The starting design was a 123-residue nanobody (VHH), modelled against a helical face of a Pseudomonas short-chain dehydrogenase (the sequence may be only one domain of it).

Target: MVPNLDSETLLANASQDLASVQALTVHLAFEVDGSHRDVALGICRILEGVQLMVDRMLDLYEVPEPE

Starting nanobody: QVQLQESGGGLVQAGGSLRLSCAASGQGFRVIAMGWFRQAPGKEREFVALITWRNGVTYYADSVQGRFTISRDNAETTVYLQMNSLKPEDTAVYYCAAIATDLTGNGPIYLYWGQGTQVTVSS

Predicted starting complex, target first:
């Protein structure tokens, strides 16, 4: 088993799932009001941060291009 | 703060098409997601479509799936709704909505609504 290929595939799948969960949470934030909306928006903030971390790790598998 | 300006509404015959636009403007903001909602007279506002900004993930209400397409232009901070195969029941005021935060991404997240644009589909 090639650990880097497995890790990259897992991270890519996690990134896609996080993006999908973020979209569902955004939909919830649009549909609710008051304190429930504040909770949904708080979840959106956390998901955005985790999404950035995962996507940054995926960037480590990308070959740098010359200027 | 963020201001949302819709455009592109109008009168069209059934089977026709319209393209709505919504531009977000303001000082120091980052969009997390944008979407479209609609409200017909005497009815509750209903979800139409949304798109996430980072990854471009889309969702549609069942009633518009396959007929409407949401898209984004990150450079112009603008969301679009291409509406095809329009039906009289699509007649409504269409509202743009956005979820945005500050440039750091660490500030609070706020929900913004536009003023609405009228879409009328005649038989």
């Amino acid at each position: 088993m090639v650990p880097n290929l497995d890790s990259e595939t897992l991270l890519a799948n996690a990134s896609q799932d996080l993006a999908s969960v973020q979209a569902l949470t955004v939909h919830l934030a649009f549909e609710v009001d008051g304190s429930h909306r504040d909770v949904a928006l708080g979840i959106c903030r956390i998901l955005e941060g985790v999404q950035l971390m995962v996507d940054r790790m995926l960037d480590l598998y990308e070959v740098p291009e010359p200027e | 703060q963020v201001q949302l300006q819709e455009s592109g509404g109008g009168l069209v015959q059934a089977g026709g098409s319209l393209r709505l636009s919504c531009a977000a403007s303001g000082q120091g903001f980052r969009v997390i997601a944008m979407g479209w909602f609609r409200q017909a007279p005497g009815k509750e506002r209903e979800f139409v479509a949304l798109i996430t900004w980072r990854n471009g993930v889309t969702y549609y209400a069942d009633s518009v799936q396959g007929r409407f397409t949401i898209s984004r232009d990150n450079a112009e901070t603008t969301v679009y709704l291409q509406m095809n195969s329009l039906k009289p029941e699509d007649t409504a005021v269409y509202y743009c909505a956005a979820i945005a935060t500050d440039l750091t991404g660490n500030g609070p997240i706020y929900l913004y609504w536009g003023q609405g644009t009228q879409v009328t589909v005649s038989s």

Residues are numbered sequentially along each chain, not by an antibody scheme. Every structure and binding outcome here was predicted by computer, and none was measured.

The nanobody gathered F37, A97, I99 and L111 around target F30, with A33 against target V26 and CDR2 lying over target A19, A23 and H27. Its R54 formed a salt bridge with target E48. In CDR3, the backbone of residues 105–107 hydrogen-bonded to target R45, while I109 rested on target L41, C44 and R45. Each mutant was compared with the parent, meaning the best design up to that point. All substitutions are in the nanobody.

## Mutant 1: I32→S and I99→Y

This pair was predicted to be strongly deleterious, and the mutant could not be placed reliably on the target. In the parent, I32 of CDR1 touched target E48, and I99 of CDR3 sat among target V26, F30 and L41. Tyrosine may have been too large and polar for that hydrophobic spot, but the serine could also have been responsible.

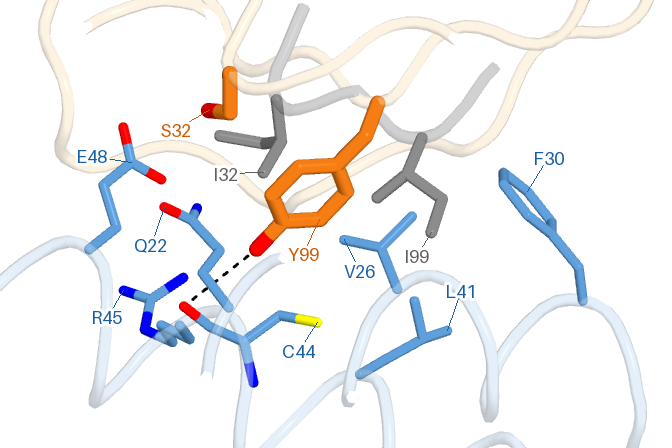
I99→Y and I32→S near target V26, F30, L41 and E48, with old side chains in gray, new ones in orange and target residues in blue. Throughout, dashed lines are the polar contacts of just the one model drawn; the description keeps to bonds found in a majority of the models.

## Mutant 2: I32→K and I109→Q

Predicted binding was reduced. K32 found no lasting partner, although the isoleucine had touched target E48. Q109 kept target L41 but lost C44 and R45, and nanobody R54 lost its salt bridge to E48. Trading hydrophobic side chains for polar ones probably cost packing, which new contacts from CDR2 did not repay.

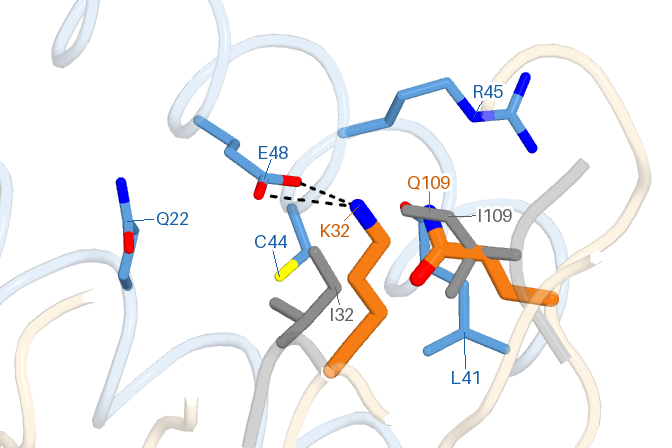
I109→Q and I32→K with target Q22, L41, C44, R45 and E48.

## Mutant 3: R54→V and L111→Y

Predicted binding fell sharply, leaving no trustworthy pose. Valine could not replace the salt bridge from R54 to target E48, and tyrosine added bulk where L111 had fitted against target F30 and R37. Either could explain the loss.

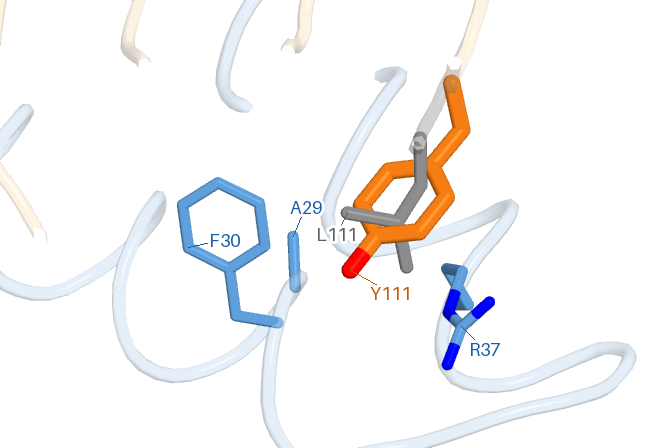
L111→Y beside target A29, F30 and R37.

## Mutant 4: V57→I

The substitution was predicted to be neutral, so the parent was kept. V57 in CDR2 had touched target A19 and A23, whereas isoleucine touched only A23. The extra carbon apparently offered no useful packing against these small residues.

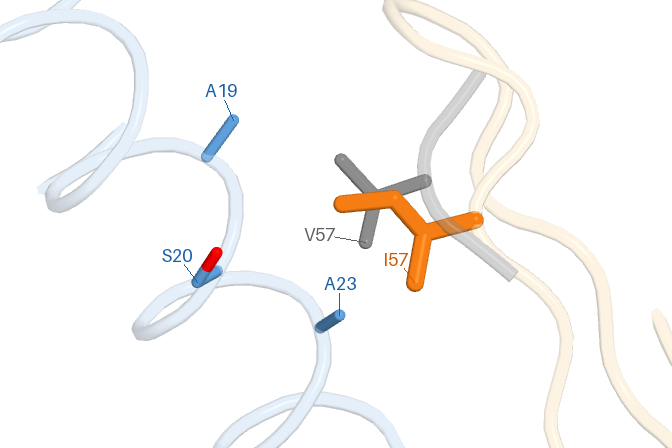
V57→I with target A19, S20 and A23.

## Mutant 5: P108→A and L111→M

Predicted binding improved, and this mutant became the parent. Locally, little changed in CDR3: position 108 still only grazed target R45, and M111 lay against target F30 and R37 as leucine had.

Elsewhere, nanobody R30 took over the salt bridge to target E48, and R54 now paired with target D55. Nanobody I32 reached target Q22, and F47 reached target F30. A flexible methionine or the removal of a rigid proline may have let the nanobody settle differently, but their effects were not separated.

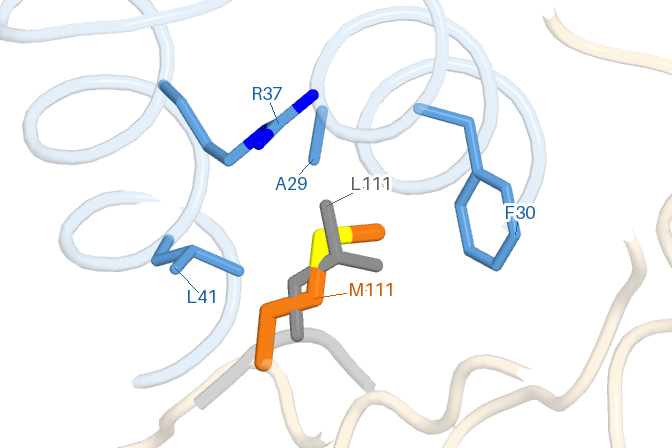
L111→M with target A29, F30, R37 and L41.

## Mutant 6: G35→F and R54→Y

Together these were predicted to be highly deleterious, and no dependable complex emerged. Nanobody G35 lay just at the edge of target F30, where a new ring might have crowded the interface. Tyrosine at 54 also removed the charge that paired with target D55.

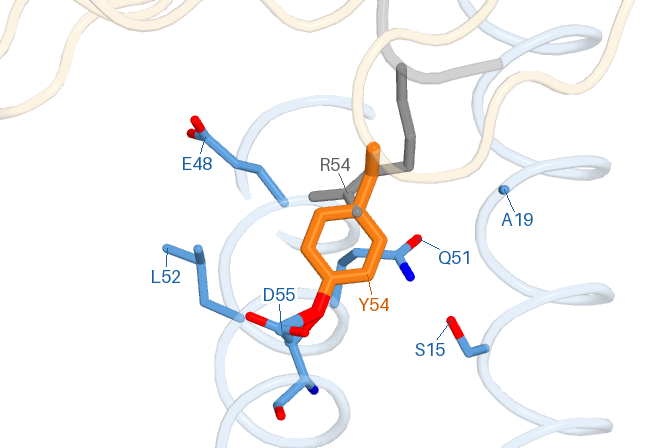
R54→Y with target residues including E48, Q51, L52 and D55.

## Mutant 7: G107→T and I109→F

Predicted binding was essentially unchanged, and neither substitution was kept. F109 added target L41 and E48 to the isoleucine's contacts with C44 and R45, but T107 lost the backbone hydrogen bond that glycine had made to R45. Gain and loss may have cancelled, though other contacts shifted too.

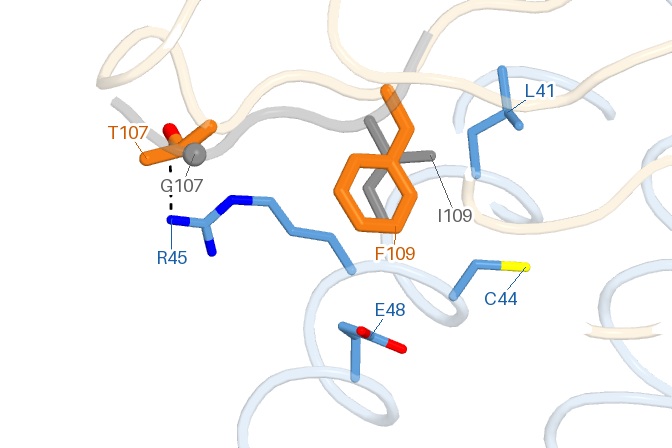
I109→F and G107→T with target L41, C44, R45 and E48.

## Mutant 8: R54→E and Y110→F

Predicted binding was greatly reduced. Where R54 had formed a salt bridge with target D55, glutamate put one negative charge beside another. Nanobody position 110 only brushed target L41 with either ring, making repulsion the likelier cause.

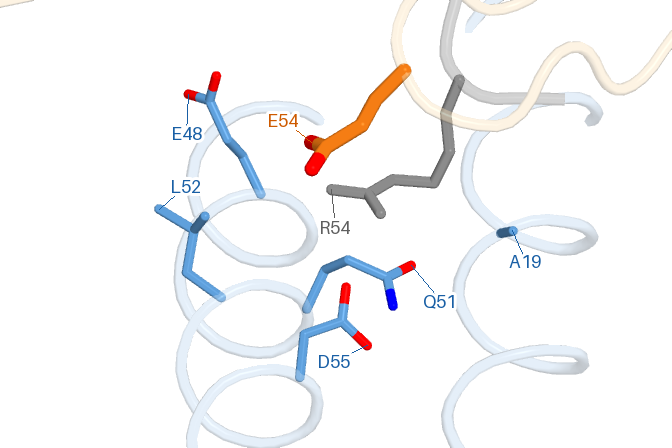
R54→E with target A19, E48, Q51, L52 and D55.

## Mutant 9: T52→R

On its own, this substitution was predicted to be severely deleterious, with no credible pose. T52 in CDR2 had sat against target A23. An alanine lets a partner approach the helix closely, so there was probably no room for a long, charged side chain.

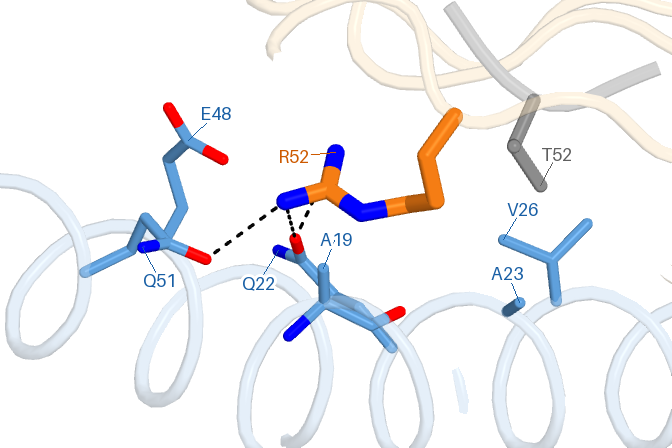
T52→R with target residues including A19, Q22, A23 and V26.

## Mutant 10: R30→W and Y110→F

The pair was predicted to be neutral and was not carried forward. In CDR1, W30 replaced the salt bridge to target E48 with a hydrogen bond and leaned on target L52, while nanobody R54 picked up a salt bridge to E48. F110 again hardly touched the target. Its tolerance here further implicated R54→E in mutant 8.

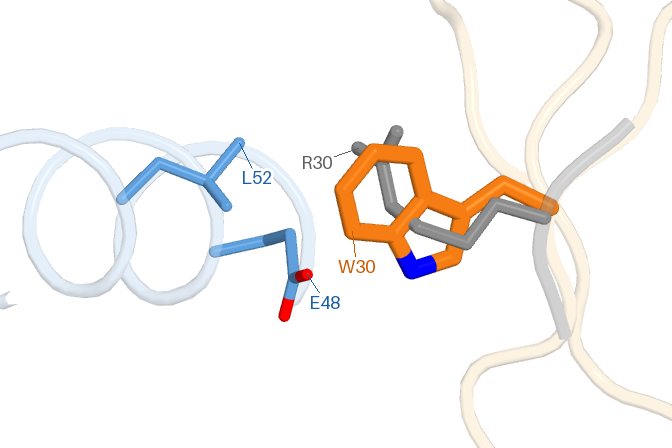
R30→W with target E48 and L52.

## Mutant 11: R30→N

Predicted binding again stayed about level, and the parent remained. N30 made no persistent target contact, but nanobody R54 once more paired with target E48. That fallback may explain why position 30 accepted such different side chains.

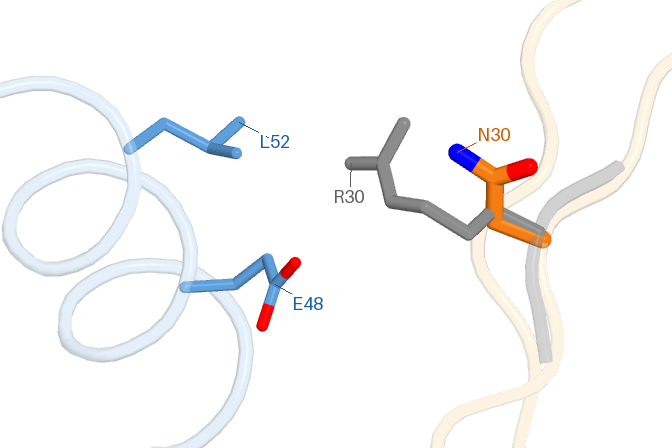
R30→N with target E48 and L52.

## Mutant 12: I109→V

This trim was predicted to be beneficial and gave the next parent. Valine kept the isoleucine's contacts with target C44 and R45 and also reached L41. The shorter hydrophobic side chain may have seated more snugly. Reaching L41 was probably not the whole reason, since F109 had done so in mutant 7 without a net gain.

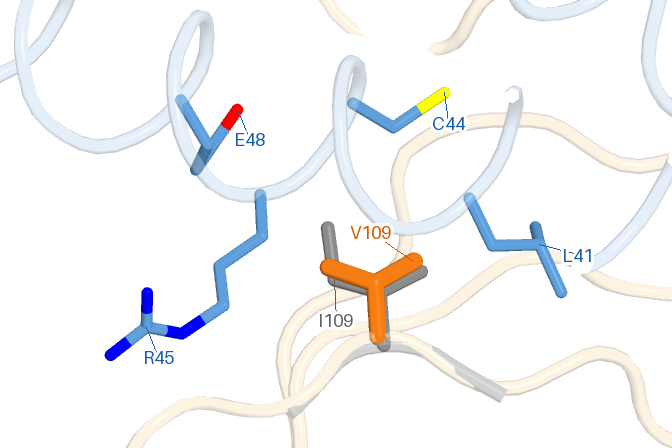
I109→V with target L41, C44, R45 and E48.

## Mutant 13: T52→R and V109→D

Predicted binding dropped steeply, and the pose became uncertain. Aspartate introduced a charge where valine had packed against target L41, C44 and R45, which could be costly to bury. However, T52→R, facing target A23, had already been highly damaging alone, so this mutant said little about position 109.

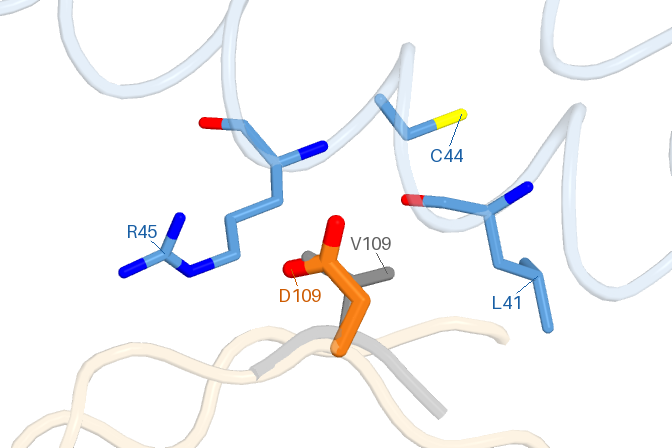
V109→D, laid onto the parent's pose, with target L41, C44 and R45.

## Mutant 14: N55→D and T101→M

Predicted binding was improved, and both substitutions passed into the new parent. T101 in CDR3 had scarcely reached target E48, whereas methionine lay against both R45 and E48. Charged side chains have aliphatic stems that a long, flexible hydrophobic residue can cover.

The nanobody's new D55 only skimmed target Q16 and A19, while its neighbor R54 gained contact with A19. Methionine offered the more visible explanation, but it was not tried alone.

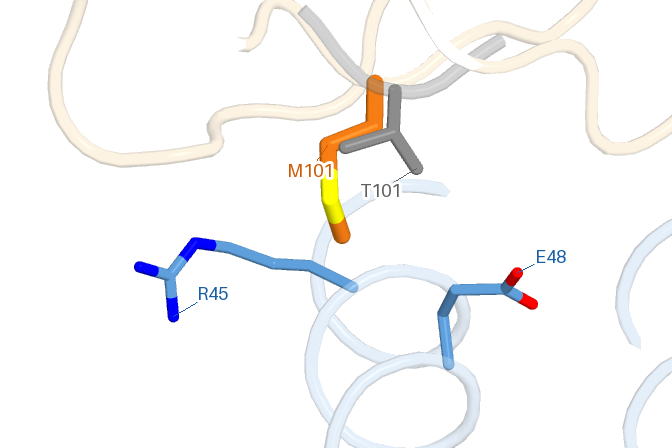
T101→M with target R45 and E48.

## Mutant 15: R54→K

The swap was predicted to be neutral, and arginine was retained. Lysine lost a hydrogen bond to target S15 but preserved the contacts with A19 and Q51 and the salt bridge to target D55. Given the mutants with valine, tyrosine or glutamate here, a long, positive side chain seemed to be what mattered.

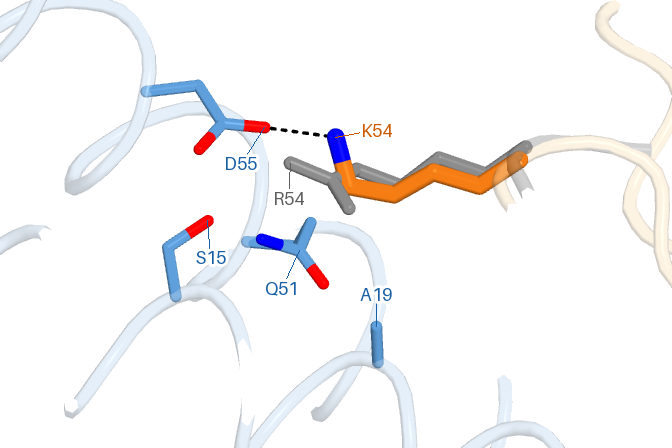
R54→K with target S15, A19, Q51 and D55.

## Mutant 16: A33→L

A large reduction in binding was predicted, with no convincing placement on the target. A33 in CDR1 already touched target V26, so leucine probably overfilled the space.

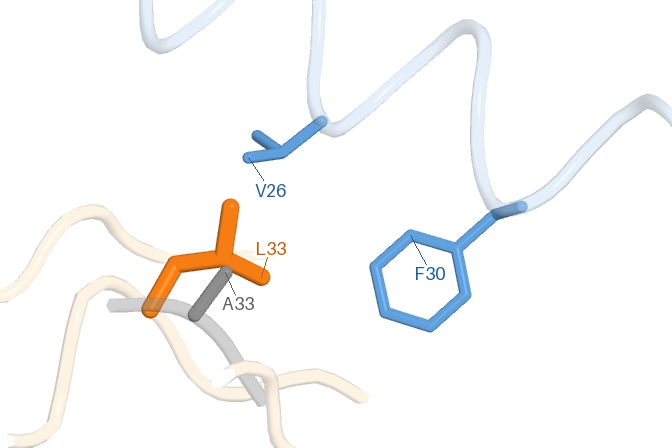
A33→L with target V26 and F30.

## Mutant 17: T52→F and V109→Y

These substitutions were predicted to be strongly deleterious, and no reliable pose was found. Both put rings where compact residues had fitted, against target A23 and against target L41, C44 and R45, respectively. Position 109 had accommodated phenylalanine in mutant 7, so crowding at 52 was the stronger suspect, though the tyrosine could not be cleared.

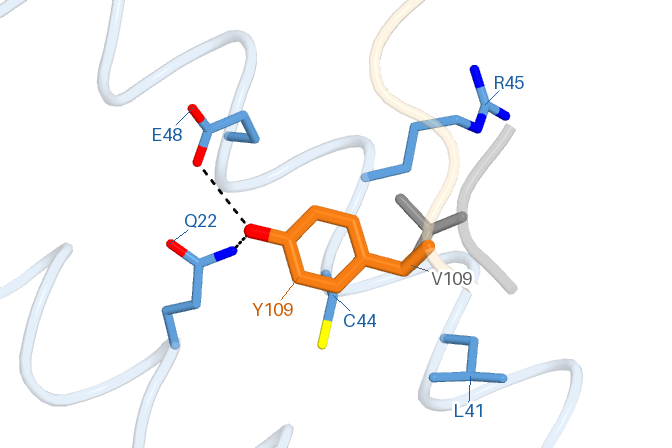
V109→Y with target Q22, L41, C44, R45 and E48.

## Mutant 18: Y59→W

Predicted binding barely moved, so tyrosine stayed. The larger ring kept target A23 and H27 and added L24, while nanobody F47 lost touch with target E31. This part of CDR2 seemed to have room for bulk without profiting from it.

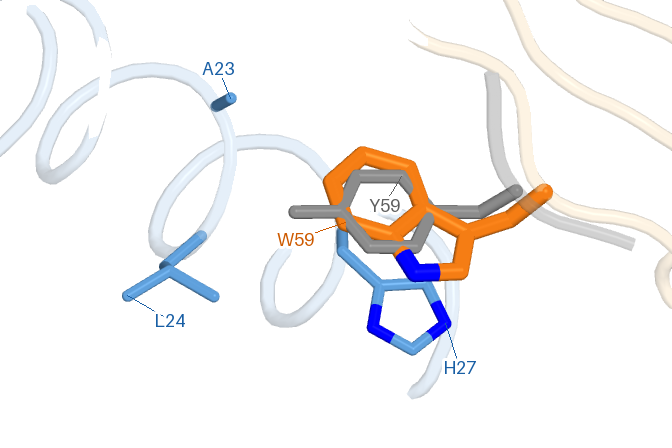
Y59→W with target A23, L24 and H27.

## Mutant 19: A33→G

This substitution was predicted to be neutral and was not adopted. Glycine nearly lost contact with target V26, which nanobody T52 picked up and L50 gave up. Taken with the leucine result, this suggested that being small mattered more at position 33 than the methyl contact did.

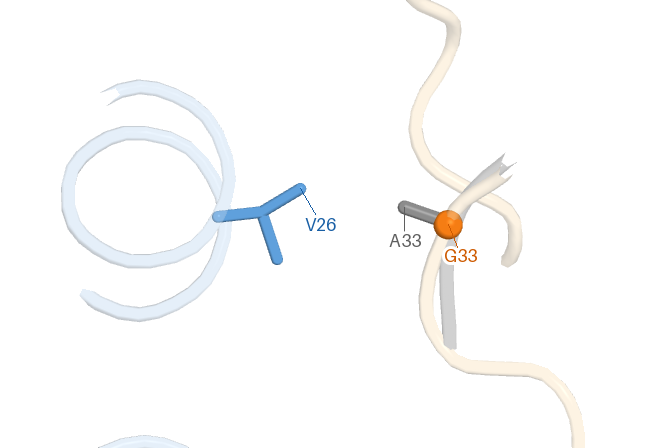
A33→G with target V26.

## The resulting design

The best design overall was mutant 14, carrying N55→D, T101→M, P108→A, I109→V and L111→M. Its predicted binding was far better than that of the starting nanobody, and its interface was modelled with confidence.

Final nanobody: QVQLQESGGGLVQAGGSLRLSCAASGQGFRVIAMGWFRQAPGKEREFVALITWRDGVTYYADSVQGRFTISRDNAETTVYLQMNSLKPEDTAVYYCAAIAMDLTGNGAVYMYWGQGTQVTVSS

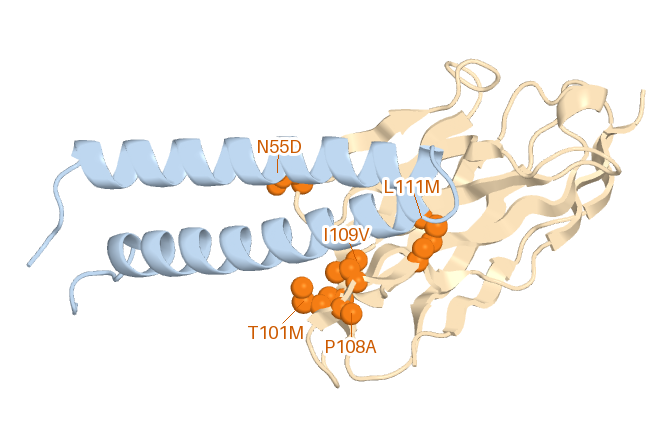
The whole final complex, with the target in pale blue, the nanobody in pale orange and side chains that differ from the start as orange spheres.

The predictions favored a hydrophobic center around target V26, F30 and L41, supplied by nanobody F37, F47, L50, A97, I99 and M111, though most of these were never varied. Along target R45, the favored design combined backbone hydrogen bonds from N106 and G107 with a compact valine at 109 and a flexible methionine at 101. Near target E48 and D55, the predictions favored arginine or lysine at nanobody position 54. Positions 30, 57 and 59 tolerated the alternatives tried.

The features to avoid, as far as the predictions showed, were bulk at nanobody positions 33 and 52, where target V26 and A23 came close, and a negative charge at 54. Polar residues at 32 and 109 and tyrosine at 99 or 111 also looked unfavorable, but appeared only in double mutants.